# Nanobody mutants against nascent polypeptide-associated complex protein

The target was nascent polypeptide-associated complex protein.

Target sequence: MFPGMGNVDPKKMQQLMKKLNMNVKGIDAEEVIIRCKDKDIRITRPEIMVTNMMGRDVYQISGQVSESSKGANEDDIKMVMEQTGKDRETVARKLEELNNDLARAIMELKEK

Starting nanobody, numbered sequentially along its chain: EVQLVESGGGLVKPGGSLRLSCAASGFVSPFAVHFWFRQAPGKEREFVSAINLLGIIKYADSVKGRFTISRDNAKNSLYLQMNSLRAEDTAVYYCVTFQYRGTIGFVYWGQGTLVTVSS

Folding the sequences together gives this model.
């Protein structure tokens, strides 16, 4: 009988899990960042488990999720510059204010 | 710190049924693996059943078809439905949780609940 609580013999338990085909691997990470075209998804204080399923590693992630919009891409900035005659800094600032709404940015920057 | 408390043990006649429960307190990872182990008098602890977050379930050959493991993640509770009980199922039954904290695995055991199968 084990006294009380706590961490006792994790090595033998991992060996049993291997025999049961329940082998898993933990990853110690500060954050996970998923880089998307229009946003980044940031997961803080993540818990990460990796399981091999049919020869593929499957990553399971939990944690506190937040999202942030990316700034305008370079091609969009260049197009708005061409359409409006404004400099890069002015265009980038306007697009950030308008959440990358190109049509609205062009219209507003053309207004006097 | 995880604490595990089993309940539902008792005396039952052969062919009977019992349902064991295990309540967890403290932080239990959604990725934890949960087990039932048992220890008969004079014998070493032996594996009974396991369940993980994907719903993958394993049983010892001696209990297949008679025992059913399940988990209620919202209640942090683990269950073992034991049917068609036999005298050789007499043992102290333990709830066990394995979880990673980072790359380090931790094993937590409950204090056990006694199941006696006797005429």
């Amino acid at each position: 009988m084990f006294p009380g609580m706590g961490n006792v013999d994790p090595k033998k338990m991992q060996q049993l899990m291997k025999k049961l085909n329940m082998n898993v691997k933990g990853i110690d990470a500060e954050e996970v960042i998923i880089r998307c075209k229009d946003k980044d998804i940031r997961i803080t204080r993540p818990e990460i488990m990796v399981t091999n399923m049919m020869g593929r590693d499957v990553y399971q992630i939990s944690g506190q999720v937040s999202e942030s919009s990316k700034g305008a891409n370079e091609d969009d900035i260049k197009m708005v510059m061409e359409q409006t005659g404004k400099d890069r800094e002015t265009v980038a600032r306007k697009l950030e204010e308008l959440n990358n709404d190109l049509a609205r940015a062009i219209m507003e920057l053309k207004e006097k | 710190e995880v604490q595990l408390v089993e309940s539902g043990g008792g005396l039952v006649k052969p062919g009977g049924s019992l349902r064991l429960s295990c309540a967890a307190s403290g932080f239990v990872s959604p990725f934890a693996v949960h087990f039932w182990f048992r220890q008969a008098p004079g014998k070493e602890r032996e594996f009974v059943s396991a369940i993980n977050l994907l719903g993958i379930i394993k049983y010892a050959d001696s209990v297949k078809g008679r025992f059913t493991i399940s988990r209620d993640n919202a209640k942090n509770s683990l269950y073992l439905q034991m049917n068609s009980l036999r005298a050789e199922d007499t043992a102290v039954y333990y709830c066990v949780t394995f979880q990673y904290r980072g790359t380090i695995g931790f094993v937590y055991w409950g204090q056990g609940t006694l199941v006696t199968v006797s005429s």

All structures and effects on binding were computed, not measured.

## Y100F

In the binder's CDR3, Tyr100 hydrogen-bonded to target Gln14 and the Val24 backbone, and lay along Val24, Lys25 and Gly26. Y100F was predicted to stabilize the complex and became the baseline. Phe100 gave up the hydrogen bonds but kept the packing and extended it to target Gln14 and Met49, suggesting that a nonpolar ring suited this site better than a hydroxyl-bearing one.

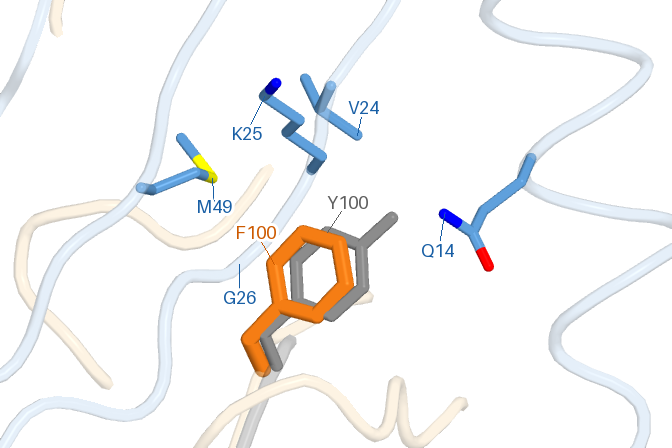
Y100F, with the old side chain in gray, the new one in orange, and target Gln14, Val24, Lys25, Gly26 and Met49 in blue. Each close-up shows one of several predicted models, with close polar atoms joined by dashes; the text goes by what most predictions agree on, which may be fewer bonds.

## Y108S

Y108S removed a CDR3 ring that rested on target Gly6. The change was predicted to be tolerated, and the baseline stood. Ser108 made no lasting contact, so the ring had probably contributed little.

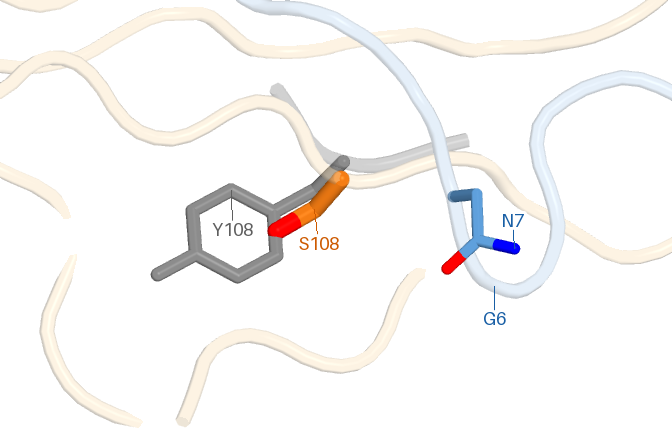
Y108S beside target Gly6 and Asn7.

## V33M, N52L, L53A and V96L

Binder Val33 (CDR1) touched target Met17 and Asn52 (CDR2) touched target Met22, while Leu53 (CDR2) and Val96 (CDR3) grazed target Gln60 and Met13, respectively. The combined mutant was predicted to bind better and was carried forward.

Met33 reached target Met17 and Val24, Leu52 met Met17, Leu20 and Met22, Ala53 sat against Met22 and Thr51, and Leu96 against Met13. Fuller coverage of this hydrophobic surface probably helped, although no change could be credited alone.

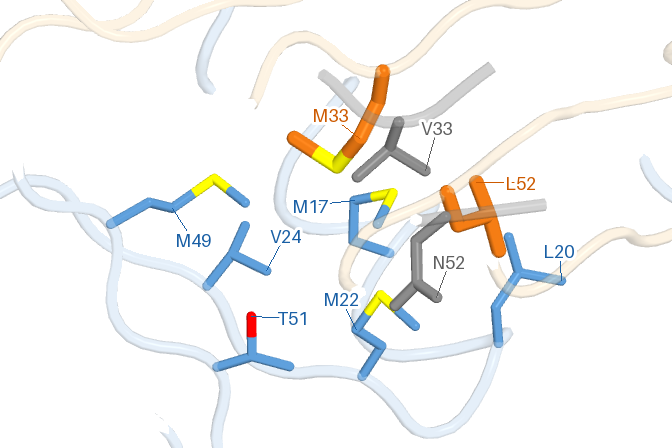
V33M and N52L among target Met17, Leu20, Met22 and Val24.

## M33Y, F98L, G102K and G105I

Binder Met33 contacted target Met17 and Val24. In CDR3, Phe98 touched target Met13, Gly102 skimmed Gly26 to Asp28, and Gly105 brushed Pro10. Replacing them together was predicted to be severely damaging. The complex could not be modelled reliably, leaving crowding by the larger side chains only a conjecture.

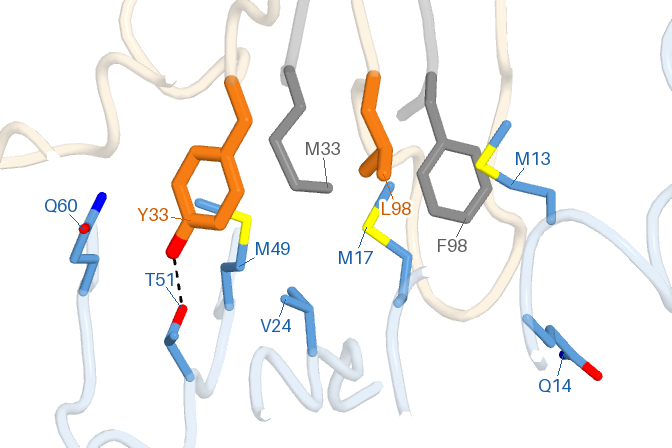
M33Y and F98L with target Met13, Met17, Val24 and Met49.

## F31L and L96V

Phe31 in CDR1 covered target Glu47, Met49 and Gln60 to Ser62, and binder Leu96 touched target Met13. F31L with the reversion L96V was predicted to be advantageous, giving a new baseline. Leu31 exchanged target Ile61 for Ile48, Val96 only grazed Met13, and binder Leu54 gained a backbone hydrogen bond to target Gln60. The smaller side chains may have let the binder settle against the target's strands.

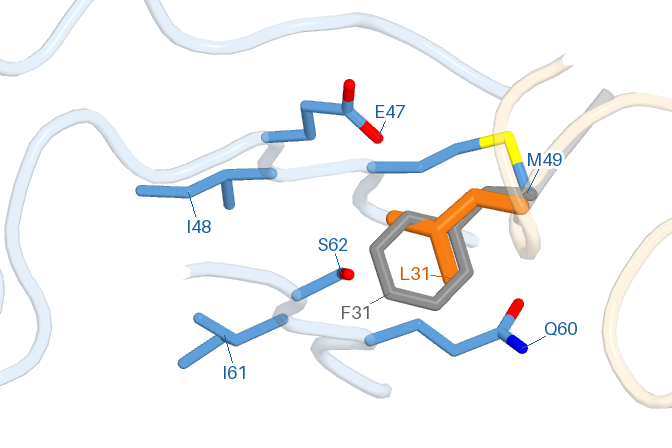
F31L against target Glu47 to Met49 and Gln60 to Ser62.

## L54Y, K58I, G102R and Y108F

In CDR2, Leu54 contacted target Met53, Val58 and Gln60, and Lys58 touched target Leu20. Binder Gly102 skimmed target Gly26 to Asp28, while Tyr108 now had no steady partner. This mutant was predicted to bind worse. Arg102 reached target Asp28 and Phe108 stayed free, but Tyr54 traded target Met53 for Thr51, and binder Ile58 and Leu52 left target Leu20. The lost hydrophobic packing was a plausible cause.

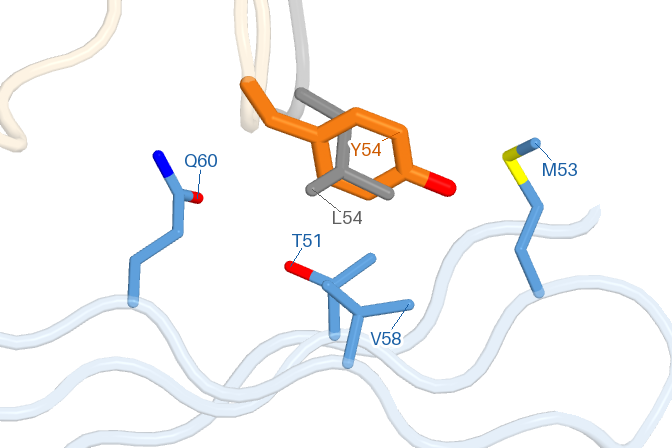
L54Y near target Thr51, Met53, Val58 and Gln60.

## S29G and F100V

Ser29 in CDR1 hydrogen-bonded to target Glu47, and binder Phe100 spanned target Val24 to Gly26 and Met49. Shortening both was predicted to destabilize the complex. Gly29 lost the bond and Val100 scarcely reached target Gly26, so either loss could have been responsible.

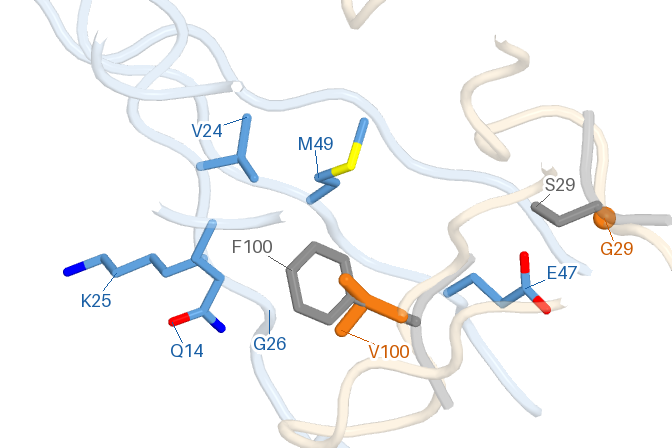
F100V and S29G with target Val24 to Gly26, Glu47 and Met49.

## M33Q

Binder Met33 lay against target Met17, Val24 and Met49. M33Q was predicted to weaken binding. Gln33 made only glancing contact with the same residues. Since glutamine and methionine are similar in length, the site appeared to need nonpolar character.

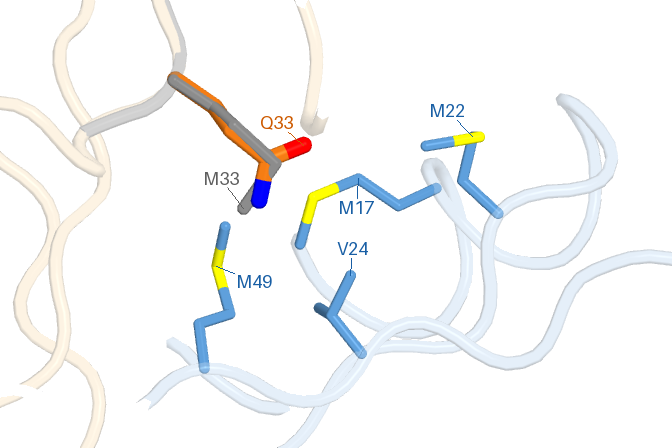
M33Q among target Met17, Met22, Val24 and Met49.

## V107D

V107D placed a charge in CDR3 where valine had touched target Pro10 and Met13. Predicted binding was about the same, and the change was not kept. Asp107 retained those contacts and hydrogen-bonded to target Asn7, perhaps offsetting the cost of partly burying a carboxylate.

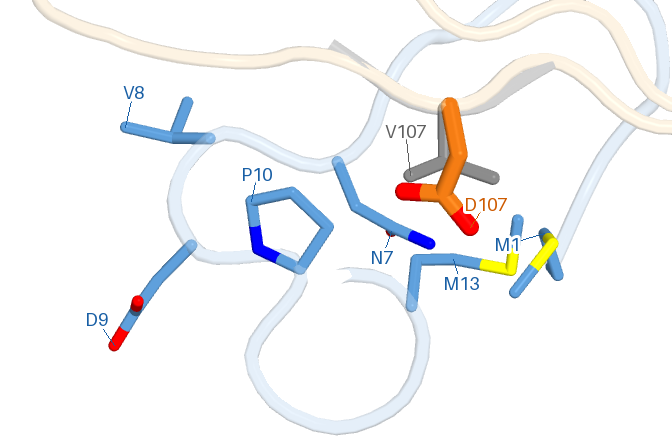
V107D near target Asn7, Pro10 and Met13.

## V96Y and T103A

Binder Val96 grazed target Met13, and Thr103 in CDR3 rested on target Ile27. The pair of changes was predicted to be tolerated, leaving the baseline in place. Tyr96 packed against target Met13 while Ala103 largely released Ile27. These effects may have been small or may have cancelled.

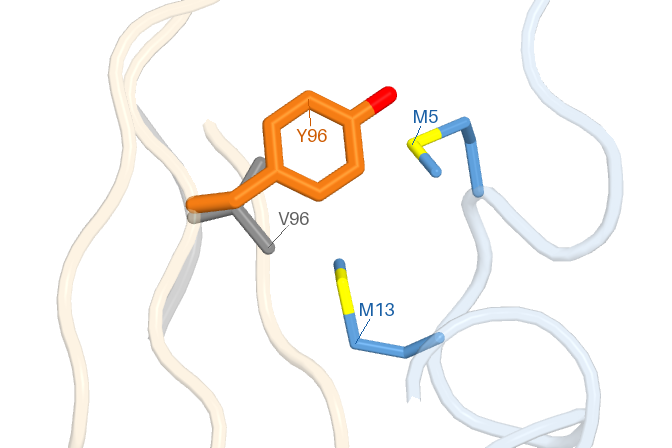
V96Y beside target Met5 and Met13.

## L54E and I56T

In CDR2, Leu54 engaged target Met53, Val58 and Gln60, and Ile56 bridged target Met22 and Met53. The polar replacements were predicted to be damaging. Glu54 kept only target Met53, losing the backbone hydrogen bond to Gln60, and Thr56 merely brushed Met53. This largely hydrophobic patch probably offered polar groups little in return for shedding water.

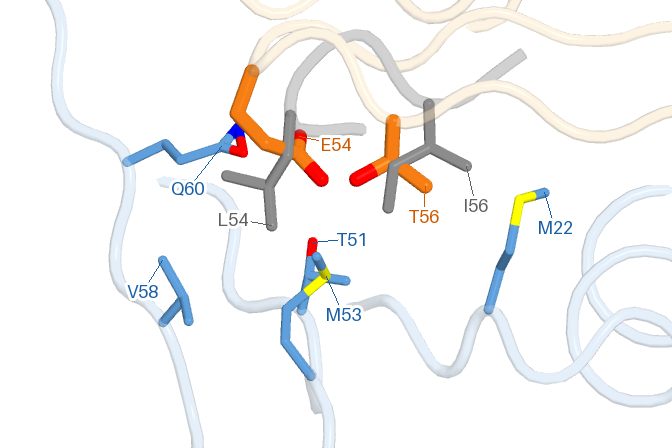
L54E and I56T with target Met22, Met53, Val58 and Gln60.

## P30V, M33V, L52R and F100Y

Pro30 in CDR1 grazed target Glu47 and Ser62, and binder Leu52 touched target Leu20 and Met22. Binder Met33 and Phe100 shared target Val24 and Met49. The mutant was predicted to bind far worse.

Val30 remained peripheral, Val33 reached only target Met17, and Tyr100 recovered its hydrogen bonds. Arg52 bonded to target Gln60 but left Leu20. Its charge beside target Met22 and Val24 may have compounded the thinner packing.

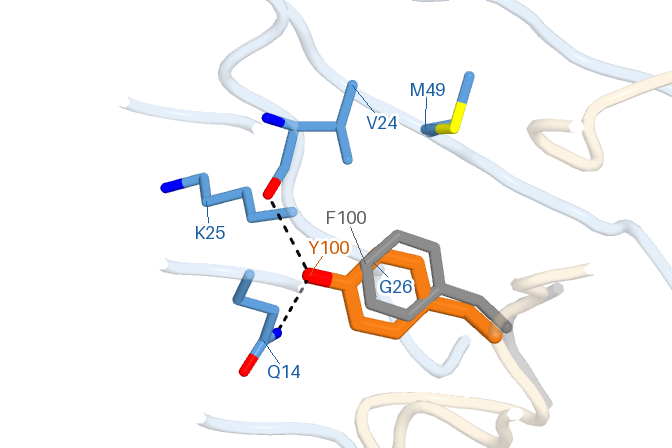
F100Y with target Gln14, Val24 to Gly26 and Met49.

## L54F, V96W, F100Y and T103F

Binder Leu54 contacted target Met53, Val58 and Gln60, Val96 brushed target Met13, and Phe100 and Thr103 lined the target strand from Val24 to Ile27. Enlarging them all was predicted to destabilize the complex greatly.

Tyr100 bonded to the target's Val24 backbone, but Phe54 lacked the hydrogen bond to Gln60, Phe103 moved to Asp28, and binder Trp96 and Phe35 lost target Met13. The added bulk may have shifted the binder.

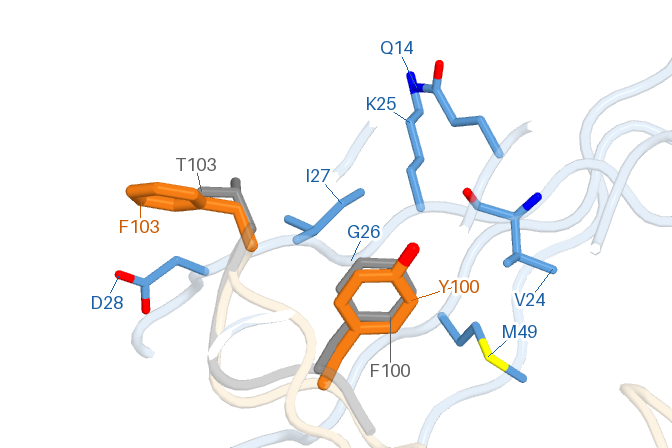
F100Y and T103F along target Val24 to Asp28.

## S29Y and K58L

Binder Ser29 hydrogen-bonded to target Glu47, and Lys58 leaned on target Leu20. This mutant was predicted to bind worse. Leu58 preserved its contact, whereas Tyr29 packed against target Glu47 without the side-chain bond. Neighbouring CDR1 contacts also rearranged, suggesting that the ring disturbed the loop, although it was not tested alone.

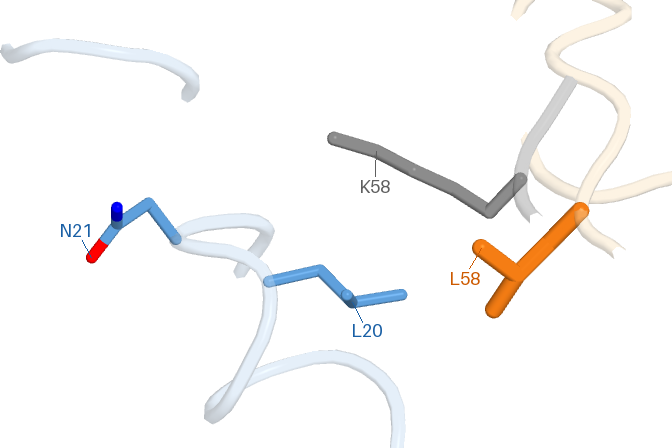
K58L beside target Leu20 and Asn21.

## F27W, S29D, F35S and G105D

In CDR1, Phe27 and Ser29 engaged target Glu47, and Phe35 covered target Met13 and Met17. Binder Gly105 grazed target Pro10. These changes were predicted to be highly damaging.

Trp27 still touched target Glu47, and Asp29 bonded to Ser62 but brought its negative charge close to Glu47. Ser35 and Asp105 had no stable partners. Charge repulsion and lost packing on the target helix were both likely contributors.

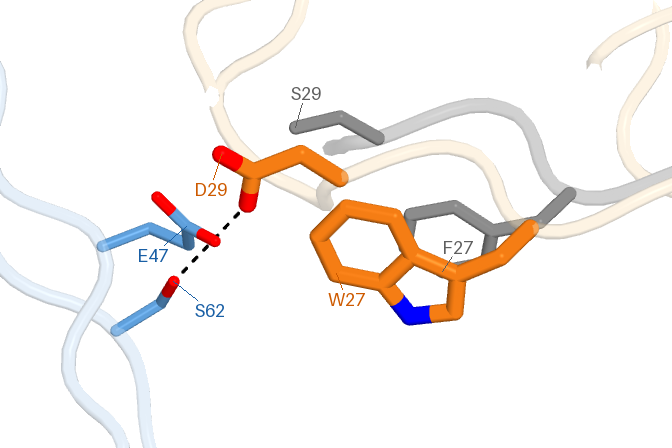
S29D and F27W near target Glu47 and Ser62.

## M33L

M33L altered the binder side chain facing target Met17, Val24 and Met49. It was predicted to be neutral, and methionine was retained. Leu33 lost target Val24 but held Met17 and Met49, suggesting that hydrophobic contact with those methionines was sufficient.

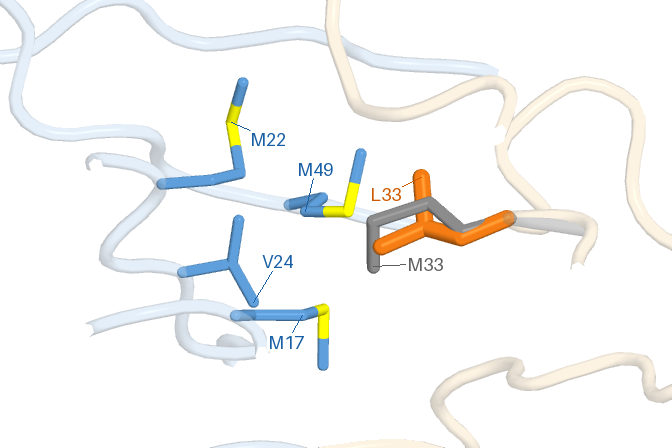
M33L among target Met17, Met22, Val24 and Met49.

## M33Q, F100Y, I104T and V107A

Binder Met33 and Phe100 both touched target Val24 and Met49, Val107 covered target Pro10 and Met13, and Ile104 in CDR3 had no regular partner. The combination was predicted to destabilize the complex. Tyr100 regained its hydrogen bonds and Thr104 stayed free, while Gln33 and Ala107 made only faint contacts. The result was consistent with the earlier single changes at positions 33 and 100.

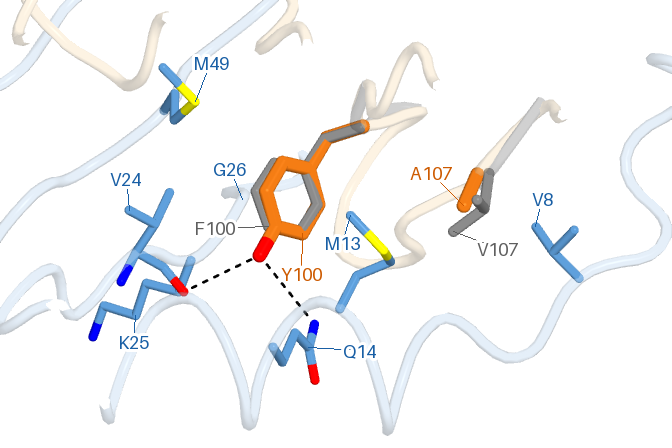
F100Y and V107A with target Val8, Met13, Gln14 and Val24.

## L31V

Binder Leu31 spanned target Glu47 to Met49, Gln60 and Ser62. L31V was predicted to bind worse. Val31 retained only target Met49 and Gln60, and binder Ser29 lost its hydrogen bond to Glu47. Valine was probably too short to fill the site.

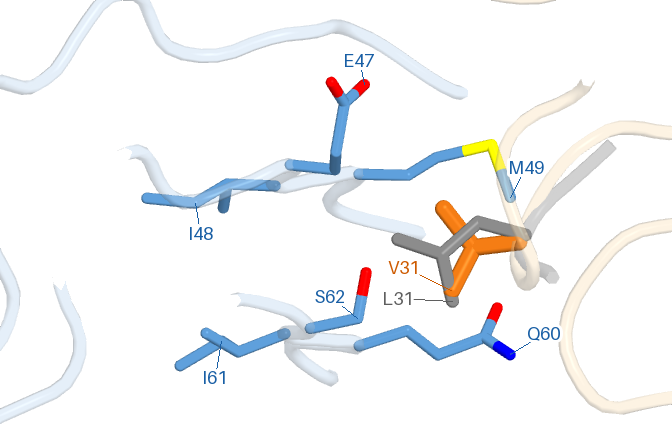
L31V against target Glu47 to Met49 and Gln60 to Ser62.

## Best design and predicted preferences

The highest-ranked design carried F31L, V33M, N52L, L53A and Y100F. Its interface was modelled with confidence, and it was predicted to bind far better than the starting nanobody.

Final sequence: EVQLVESGGGLVKPGGSLRLSCAASGFVSPLAMHFWFRQAPGKEREFVSAILALGIIKYADSVKGRFTISRDNAKNSLYLQMNSLRAEDTAVYYCVTFQFRGTIGFVYWGQGTLVTVSS

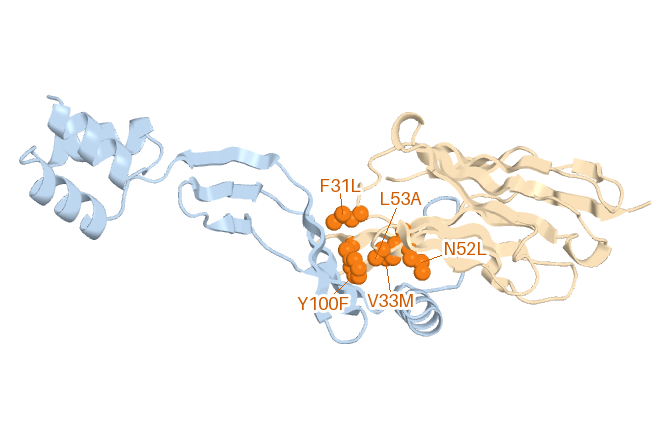
The final complex, with the target in pale blue, the binder in pale orange and side chains that differ from the start as orange spheres.

The predictions favored a hydrophobic binder surface fitted to the target's methionine-rich helix and strands. Single changes gave the clearest evidence: phenylalanine over tyrosine at binder position 100, leucine over valine at 31, and methionine or leucine over glutamine at 33.

Binder Phe35, Phe98 and framework Phe37 and Phe47 covered the helix, while nonpolar Leu52, Ala53, Leu54 and Ile56 covered target Met22 and the nearby strands. Small, neutral Ser29 supplied a hydrogen bond to target Glu47. Binder positions 107 and 108 tolerated the polar residues tried.

Combined changes gave less certain guidance, but the predictions argued against an acid near target Glu47, charged or polar residues at binder positions 52, 54 and 56, small replacements for Phe35 or Phe100, and adding bulk at several interface positions at once.